The target is the cytoplasmic chaperone TorD from Enterobacteriaceae.

Target sequence: MTPEQLALSEAIETAGGQSELARKLTASSGKEVKQQQVWNWLNREKRPPIKQSQHIESVTGIPKERLRPDVFQKSTDPAA

Starting antibody Fv (each chain numbered sequentially, with H: for heavy, L: for light and no prefix for the target): VH: QITLKESGPTLVKPTQTLTLTCTVSGFSLTDYAVHWIRQPPGKALEWLGVIFTDGSTLYNAAFMSRLTITKDNSKNQVVLTMNNMDPVDTATYYCARMDDDLTAFAYWGQGTLVTVSS VL: DIQMTQSPSSLSASVGDRVTITCKASQDIYDFLAWYQQKPGKAPKLLIYDASYRLTGVPDRFSGSGYGTDFTFTISSLQPEDIATYFCQQHYGAPFTFGQGTKLEIK

Modelled complex:
Amino acid sequence: MTPEQLALSEAIETAGGQSELARKLTASSGKEVKQQQVWNWLNREKRPPIKQSQHIESVTGIPKERLRPDVFQKSTDPAA
Amino acid sequence: QITLKESGPTLVKPTQTLTLTCTVSGFSLTDYAVHWIRQPPGKALEWLGVIFTDGSTLYNAAFMSRLTITKDNSKNQVVLTMNNMDPVDTATYYCARMDDDLTAFAYWGQGTLVTVSS
Amino acid sequence: DIQMTQSPSSLSASVGDRVTITCKASQDIYDFLAWYQQKPGKAPKLLIYDASYRLTGVPDRFSGSGYGTDFTFTISSLQPEDIATYFCQQHYGAPFTFGQGTKLEIK
Repeated sequence: MTPEQLALSEAIETAGGQSELARKLTASSGKEVKQQQVWNWLNREKRPPIKQSQHIESVTGIPKERLRPDVFQKSTDPAA
Repeated sequence: QITLKESGPTLVKPTQTLTLTCTVSGFSLTDYAVHWIRQPPGKALEWLGVIFTDGSTLYNAAFMSRLTITKDNSKNQVVLTMNNMDPVDTATYYCARMDDDLTAFAYWGQGTLVTVSS
Repeated sequence: DIQMTQSPSSLSASVGDRVTITCKASQDIYDFLAWYQQKPGKAPKLLIYDASYRLTGVPDRFSGSGYGTDFTFTISSLQPEDIATYFCQQHYGAPFTFGQGTKLEIK
């Protein structure tokens, strides 16, 4: 598994499964997410969509920076 | 062409139940959720709730005790029911749909003004 | 719930002026911010989504910017047909919430 897949897998487990993550994302975003989409993110895309990463973080606590490190990066150190 | 149109009574007495129908065209209720949004005169829009393609609903907590949204996919109709109407519920009621890739409302009905008074 | 605070509540400007309206969210909504135009007696019209993207057919004098909590809507050169109320909406999540609106008038 890639690091993004591992992060998404942890998010799915925290939510209580793919269907539960889909329900929680639907409730959080107000836009319908189906279990099959979650499966596709994990197994086909190997990462969640950028716009869903913020909702996955909100619902599960898994950081969007782990889910989409190609888009979200935080500096933990001040620039010298 | 995507259209939504609200229909129902324009005058309701306090304590009565409001029933509004949104008739949709140009898309299927098996493919898209439909939202209800209202606007009290001179005030901000208020999101009321949504019915999803599978018939499940999500309501704004401020209204959920008196709000029911149902649909009939074969009739292209979404029905808003709101119990125990009060004069503060006077508003223009809209049904609306999001675009495919957005969580913003690209398609709106023209709205129907519902006045709640004795 | 995410509160949207819009400023100013009303604005008077001349044709050709640059008009700026701001919207502040009570928490981080990233770029999930939409702007609507509403003329009296009409349904809202979506102009801008995701803070800065114009919907197809919206004139390029309308623009938006911002990220996080602070957002700006601009009309670069006000036209007579732009008389309307403008409001923001967070489209990050339910319950969707709206700014109180800015009523724009021509001097």

Every structure and every shift in binding here is a prediction, not a measurement.

Q: How does H:T103D with L:G93Q look for binding?

A: Very promising: predicted binding improves greatly, and this becomes the working design. In CDR-H3, H:Thr103 simply rests against Lys31, whereas H:Asp103 adds a salt bridge. Lys31 also trades backbone hydrogen bonds with H:Asp99 and H:Leu102 for one with L:His91. In CDR-L3, L:Gln93 only grazes Ser28 and Ser29, as glycine does. The charge pair is the likelier cause, though the changes arrive together.

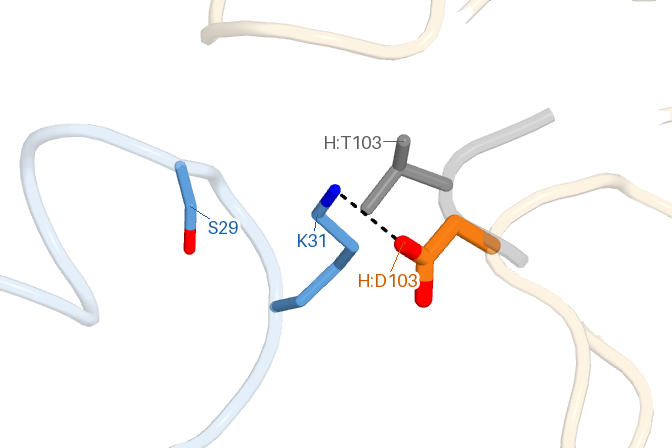
H:T103D near Ser29 and Lys31, with the old side chain gray, the new one orange and target residues blue. These views use one predicted model apiece and draw its polar contacts as dashes; some don't hold up in repeat predictions, and the text doesn't count them.

Q: How would binding shift if the binder took on H:D54K?

A: It would likely weaken sharply. H:Asp54 in CDR-H2 sits near the similarly charged Glu32, so a lysine seems a natural fit. Yet H:Lys54 hardly reaches Glu32 and forms no salt bridge, while the backbone hydrogen bond between L:His91 and Lys31 disappears. The aspartate stays.

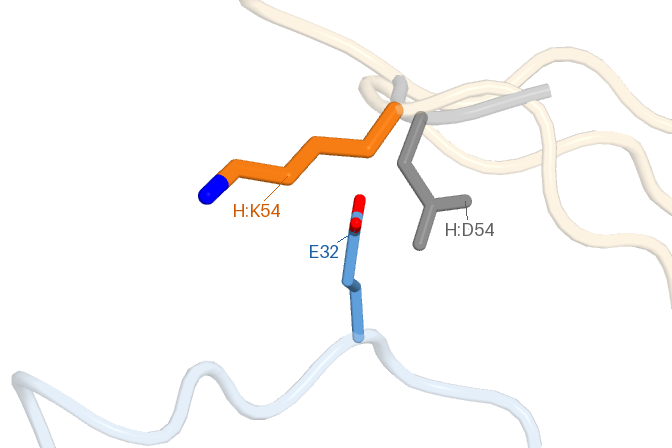
H:D54K beside Glu32.

Q: Where does the variant with L:Y30F and L:F32N land relative to the working design?

A: Above it in predicted binding, so both CDR-L1 changes carry forward. L:Phe30 lies against Gln54 just as the tyrosine does. L:Asn32 replaces a ring's contact with Lys51 by a hydrogen bond. A polar partner plausibly suits that lysine, but neither change is tested alone.

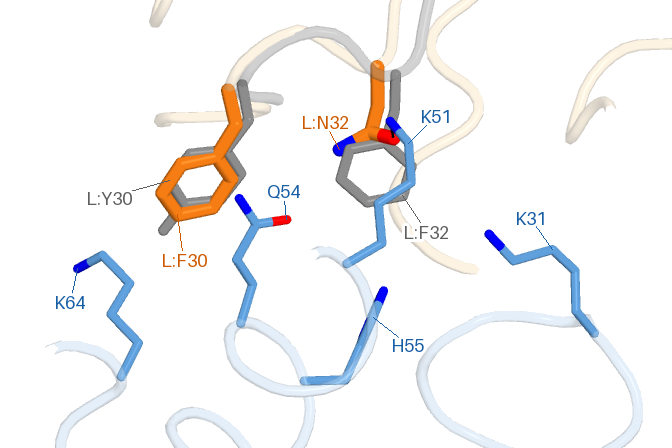
L:Y30F and L:F32N with Lys51, Gln54 and Lys64.

Q: Any binding benefit from L:F30D?

A: None. It is a serious predicted liability. L:Asp30 gives up the ring's packing against Gln54 for a hydrogen bond to it and a salt bridge to Lys64. Those look attractive, but they may not repay the lost packing and the cost of stripping water from a carboxylate.

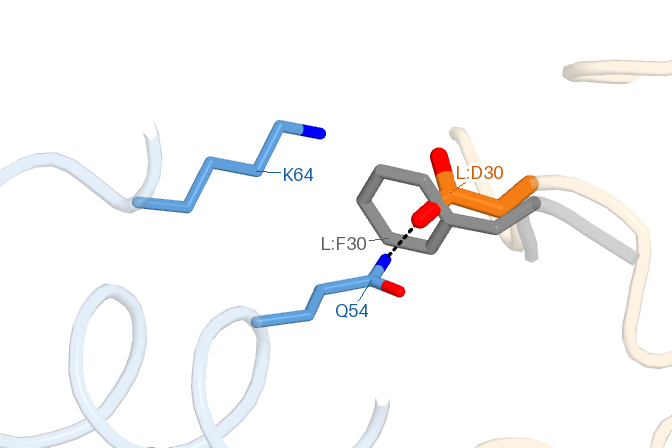
L:F30D with Gln54 and Lys64.

Q: How do L:F30H and L:D50Y look for binding?

A: Poor; modelled binding deteriorates badly. L:His30 keeps contact with Gln54 and adds a hydrogen bond. In CDR-L2, L:Tyr50 leans on Lys51 but cannot replace the aspartate's salt bridge, and L:Asn32 loses its hydrogen bond to the same lysine. Disrupting these polar partners is a plausible cause.

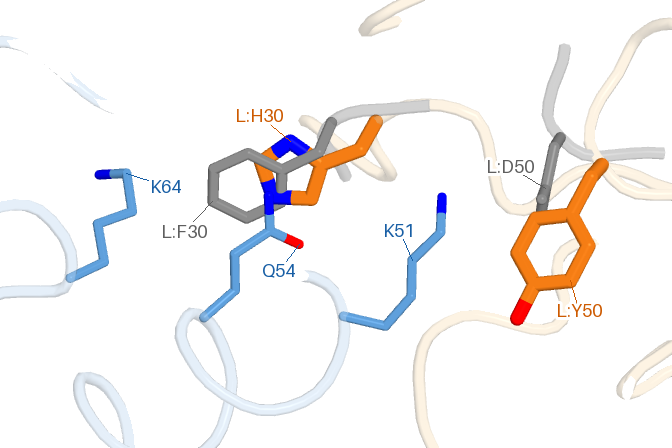
L:F30H and L:D50Y with Lys51, Gln54 and Lys64.

Q: What would happen to binding with L:H91N and L:Y92L?

A: It would probably fall steeply. In CDR-L3, L:Asn91 gains a backbone hydrogen bond to Lys31, which the histidine only brushes in the working design. L:Leu92 keeps the backbone hydrogen bond to His55 but loses the tyrosine's packing there. The salt bridge from L:Asp31 to Lys51 also goes, so several losses could contribute.

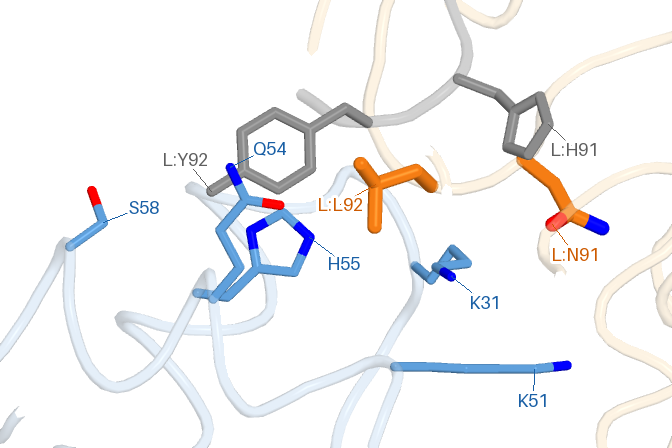
L:H91N and L:Y92L with Lys31, Lys51 and His55.

Q: Where does the variant carrying H:F52K and H:T53S land?

A: Far below the working design, by prediction. In CDR-H2, H:Phe52 spreads across Thr26, Gly30, Lys31 and Glu32, while H:Thr53 hydrogen bonds to Glu32 and Lys34. The variant cannot be placed reliably on the target, so its contacts are unknown. Losing the broad ring is a reasonable suspect.

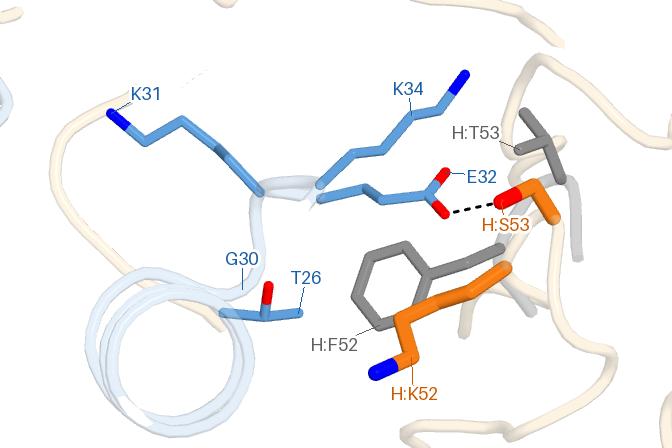
H:F52K and H:T53S with Thr26, Gly30, Lys31, Glu32 and Lys34.

Q: Does L:Y92L on its own bring any benefit?

A: No, it carries a large predicted penalty. The leucine has backbone hydrogen bonds to His55 and Lys31, but the packing against His55 is gone, and H:Leu58 slips off Ala27. This change evidently does harm even without L:H91N.

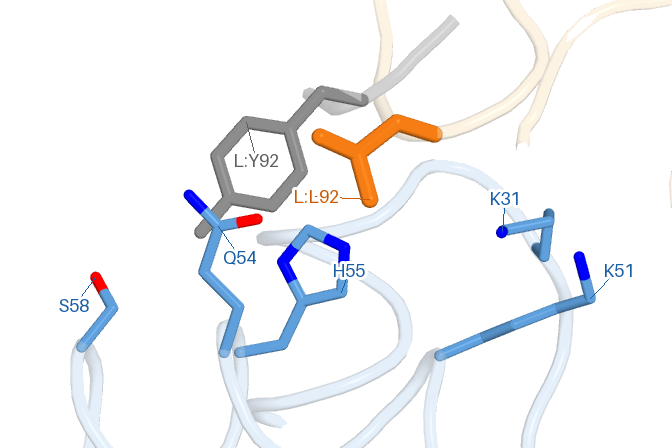
L:Y92L with Lys31, Gln54 and His55.

Q: How does the pairing of L:Y92N and L:Q93N look?

A: Poor, with much weaker binding expected. L:Asn92 hydrogen bonds to Gln54, and L:Asn93 to the backbone of Ser28, which the glutamine only skims. These new bonds apparently fail to offset the lost packing of L:Tyr92 on His55 and H:Leu58 on Ala27.

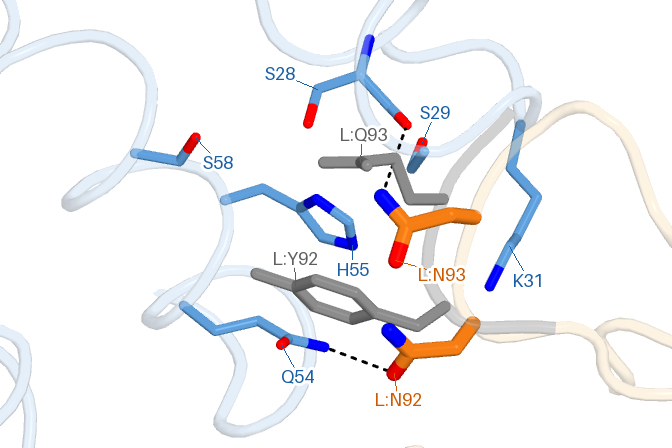
L:Y92N and L:Q93N with Ser28, Gln54 and His55.

Q: How would binding respond to H:F52N?

A: It would likely weaken a great deal. No trustworthy bound arrangement emerges, so the asparagine's contacts cannot be read. This single change does show that H:Phe52 matters, presumably because a small polar amide cannot cover the patch formed by Thr26 and Gly30 through Glu32.

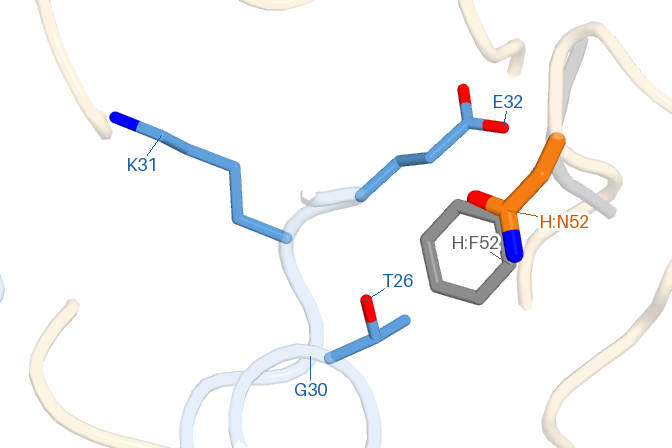
H:F52N with Thr26, Gly30, Lys31 and Glu32.

Q: Where does L:F30D plus L:Q93T stand against the working design?

A: Far below it in the predictions. The changes replace the ring beside Gln54 and a glutamine that scarcely meets the target, but the resulting complex is too uncertain to interpret. L:F30D is already damaging alone, and the threonine does not rescue it.

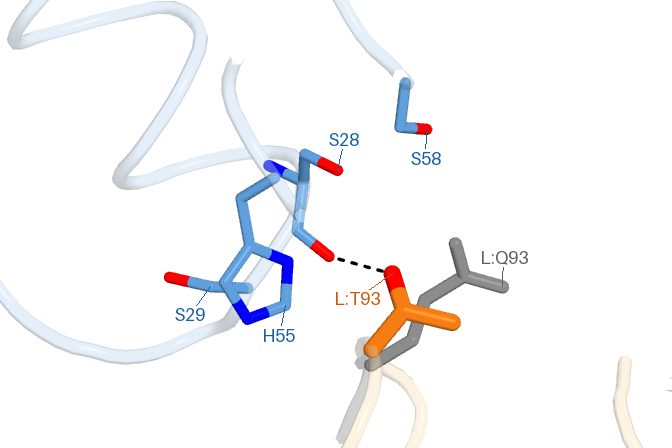
L:Q93T with Ser28, Ser29 and His55.

Q: Any gain from combining L:F30Y with L:Y92N?

A: None; the pair is a predicted setback. L:Tyr30 keeps the contact with Gln54 and extends to Lys64 and Phe72. L:Asn92 again hydrogen bonds to Gln54 while giving up the packing on His55. The wider contact in CDR-L1 seems unable to make up for that missing ring.

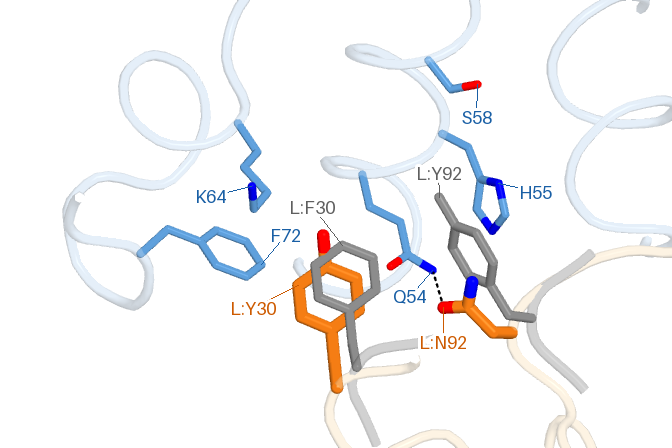
L:F30Y and L:Y92N with Gln54, His55, Lys64 and Phe72.

Q: How does L:Y92E look for binding?

A: Poor; computed binding drops heavily. L:Glu92 retains the backbone hydrogen bond to His55 and adds one from its side chain, but it no longer packs against the histidine. H:Phe52 also loses touch with Lys31. His55 appears better served by an aromatic neighbor than by extra hydrogen bonding.

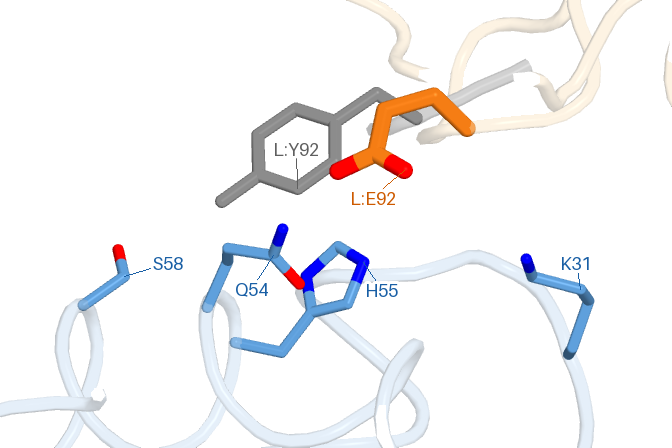
L:Y92E with Lys31, Gln54 and His55.

Q: How would binding move if the binder took on H:D54T and L:Y92A?

A: It would probably become far weaker. H:Thr54 removes the negative charge near Glu32 but makes little contact itself. L:Ala92 holds His55 only through the backbone hydrogen bond. Any relief from repulsion seems to be outweighed by losing the tyrosine, although the effects are not separated here.

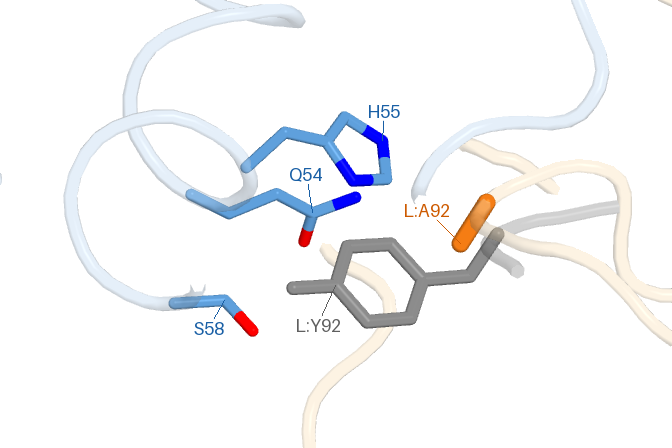
L:Y92A with Gln54, His55 and Ser58.

Q: Where does the L:Q93G variant land?

A: Above the working design in predicted binding, so the starting glycine returns and is kept. Both residues make only glancing contact with Ser28, Ser29 and His55, so contacts do not explain the gain; glycine may let the loop settle more easily. The result also points to H:T103D as the useful half of the first variant.

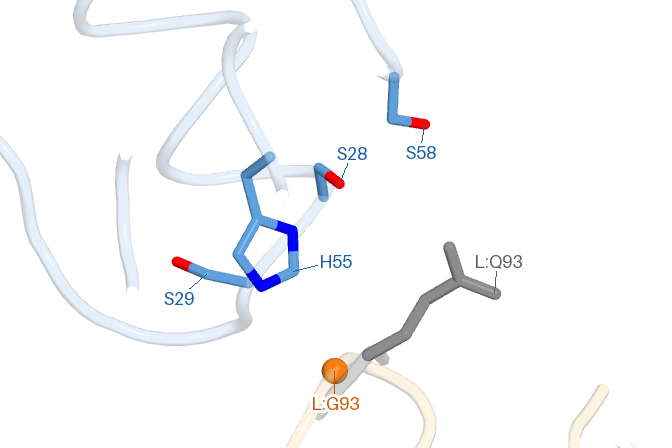
L:Q93G with Ser28, Ser29 and His55.

Q: With L:Gly93 in place, is there any benefit from L:Y92L?

A: None. It remains a major predicted liability. This time the leucine preserves both the backbone hydrogen bond and the packing with His55, so no lost contact accounts for the drop. A flat aromatic ring may simply fit the histidine better than a branched side chain does.

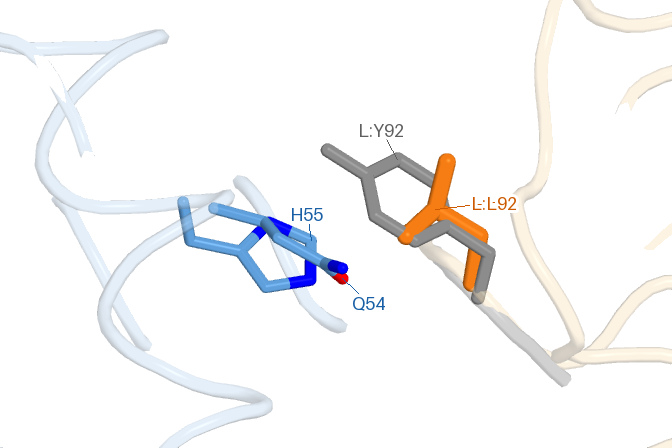
L:Y92L with Gln54 and His55.

Q: How does H:T53S alone look?

A: Unfavorable; predicted binding declines. H:Ser53 keeps the backbone and side-chain hydrogen bonds to Glu32 but no longer packs against it. Serine is threonine without a methyl group, which suggests that even this small piece of nonpolar surface contributes.

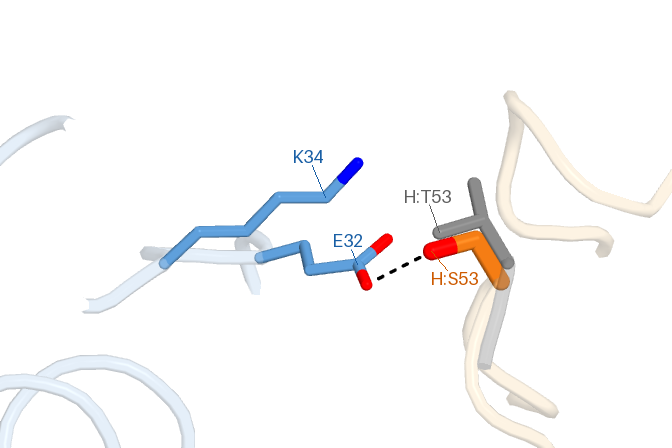
H:T53S with Glu32 and Lys34.

Q: How would binding shift with L:F30L and L:Y92L together?

A: It would likely weaken severely. L:Leu30 still meets Gln54 but exchanges the phenylalanine's contact with Lys64 for one with Phe72, while L:Leu92 keeps the tyrosine's kinds of contact with His55. Since L:Y92L is so costly alone, the part played by L:F30L is unclear.

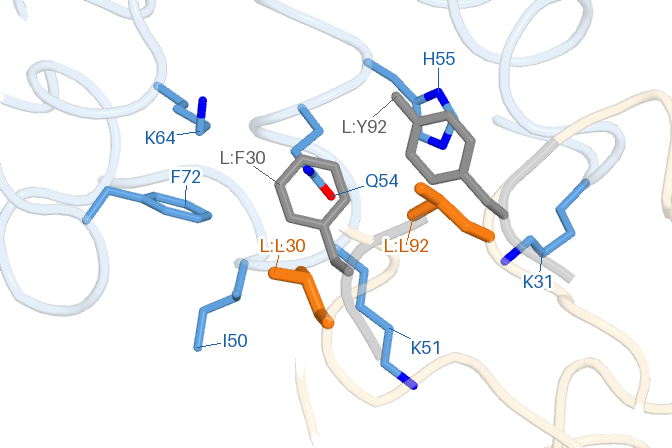
L:F30L and L:Y92L with Gln54, His55, Lys64 and Phe72.

The best design of the series carries H:T103D, L:Y30F and L:F32N. It is predicted to bind far better than the start, and its interface is modelled with confidence.

Final sequence: VH: QITLKESGPTLVKPTQTLTLTCTVSGFSLTDYAVHWIRQPPGKALEWLGVIFTDGSTLYNAAFMSRLTITKDNSKNQVVLTMNNMDPVDTATYYCARMDDDLDAFAYWGQGTLVTVSS VL: DIQMTQSPSSLSASVGDRVTITCKASQDIFDNLAWYQQKPGKAPKLLIYDASYRLTGVPDRFSGSGYGTDFTFTISSLQPEDIATYFCQQHYGAPFTFGQGTKLEIK

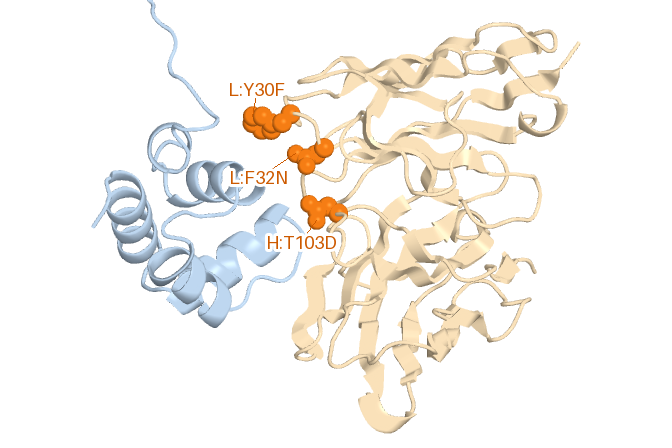
The final complex, with the target pale blue, the binder pale orange and the side chains changed by H:T103D, L:Y30F and L:F32N as orange spheres.

So what does this target want from a binder? The predictions favor acidic and polar partners for its lysines. Lys31 pairs with H:Asp103, while Lys51 is held by salt bridges from L:Asp31 and L:Asp50 and a hydrogen bond from L:Asn32.

Around those charges, they favor aromatic packing: H:Phe52 across Thr26 and the loop from Gly30 to Glu32, L:Tyr92 against His55, and L:Phe30 against Gln54 and Lys64. Smaller details count too, with H:Thr53 preferred over serine beside Glu32, and L:Gly93 over glutamine in CDR-L3.

The predictions argue against trading those three rings for smaller or charged side chains, even when the swap offers a new hydrogen bond or salt bridge. They also disfavor turning H:Asp54 into lysine merely because Glu32 is nearby, and they suggest leaving the acidic partners of Lys51 in place.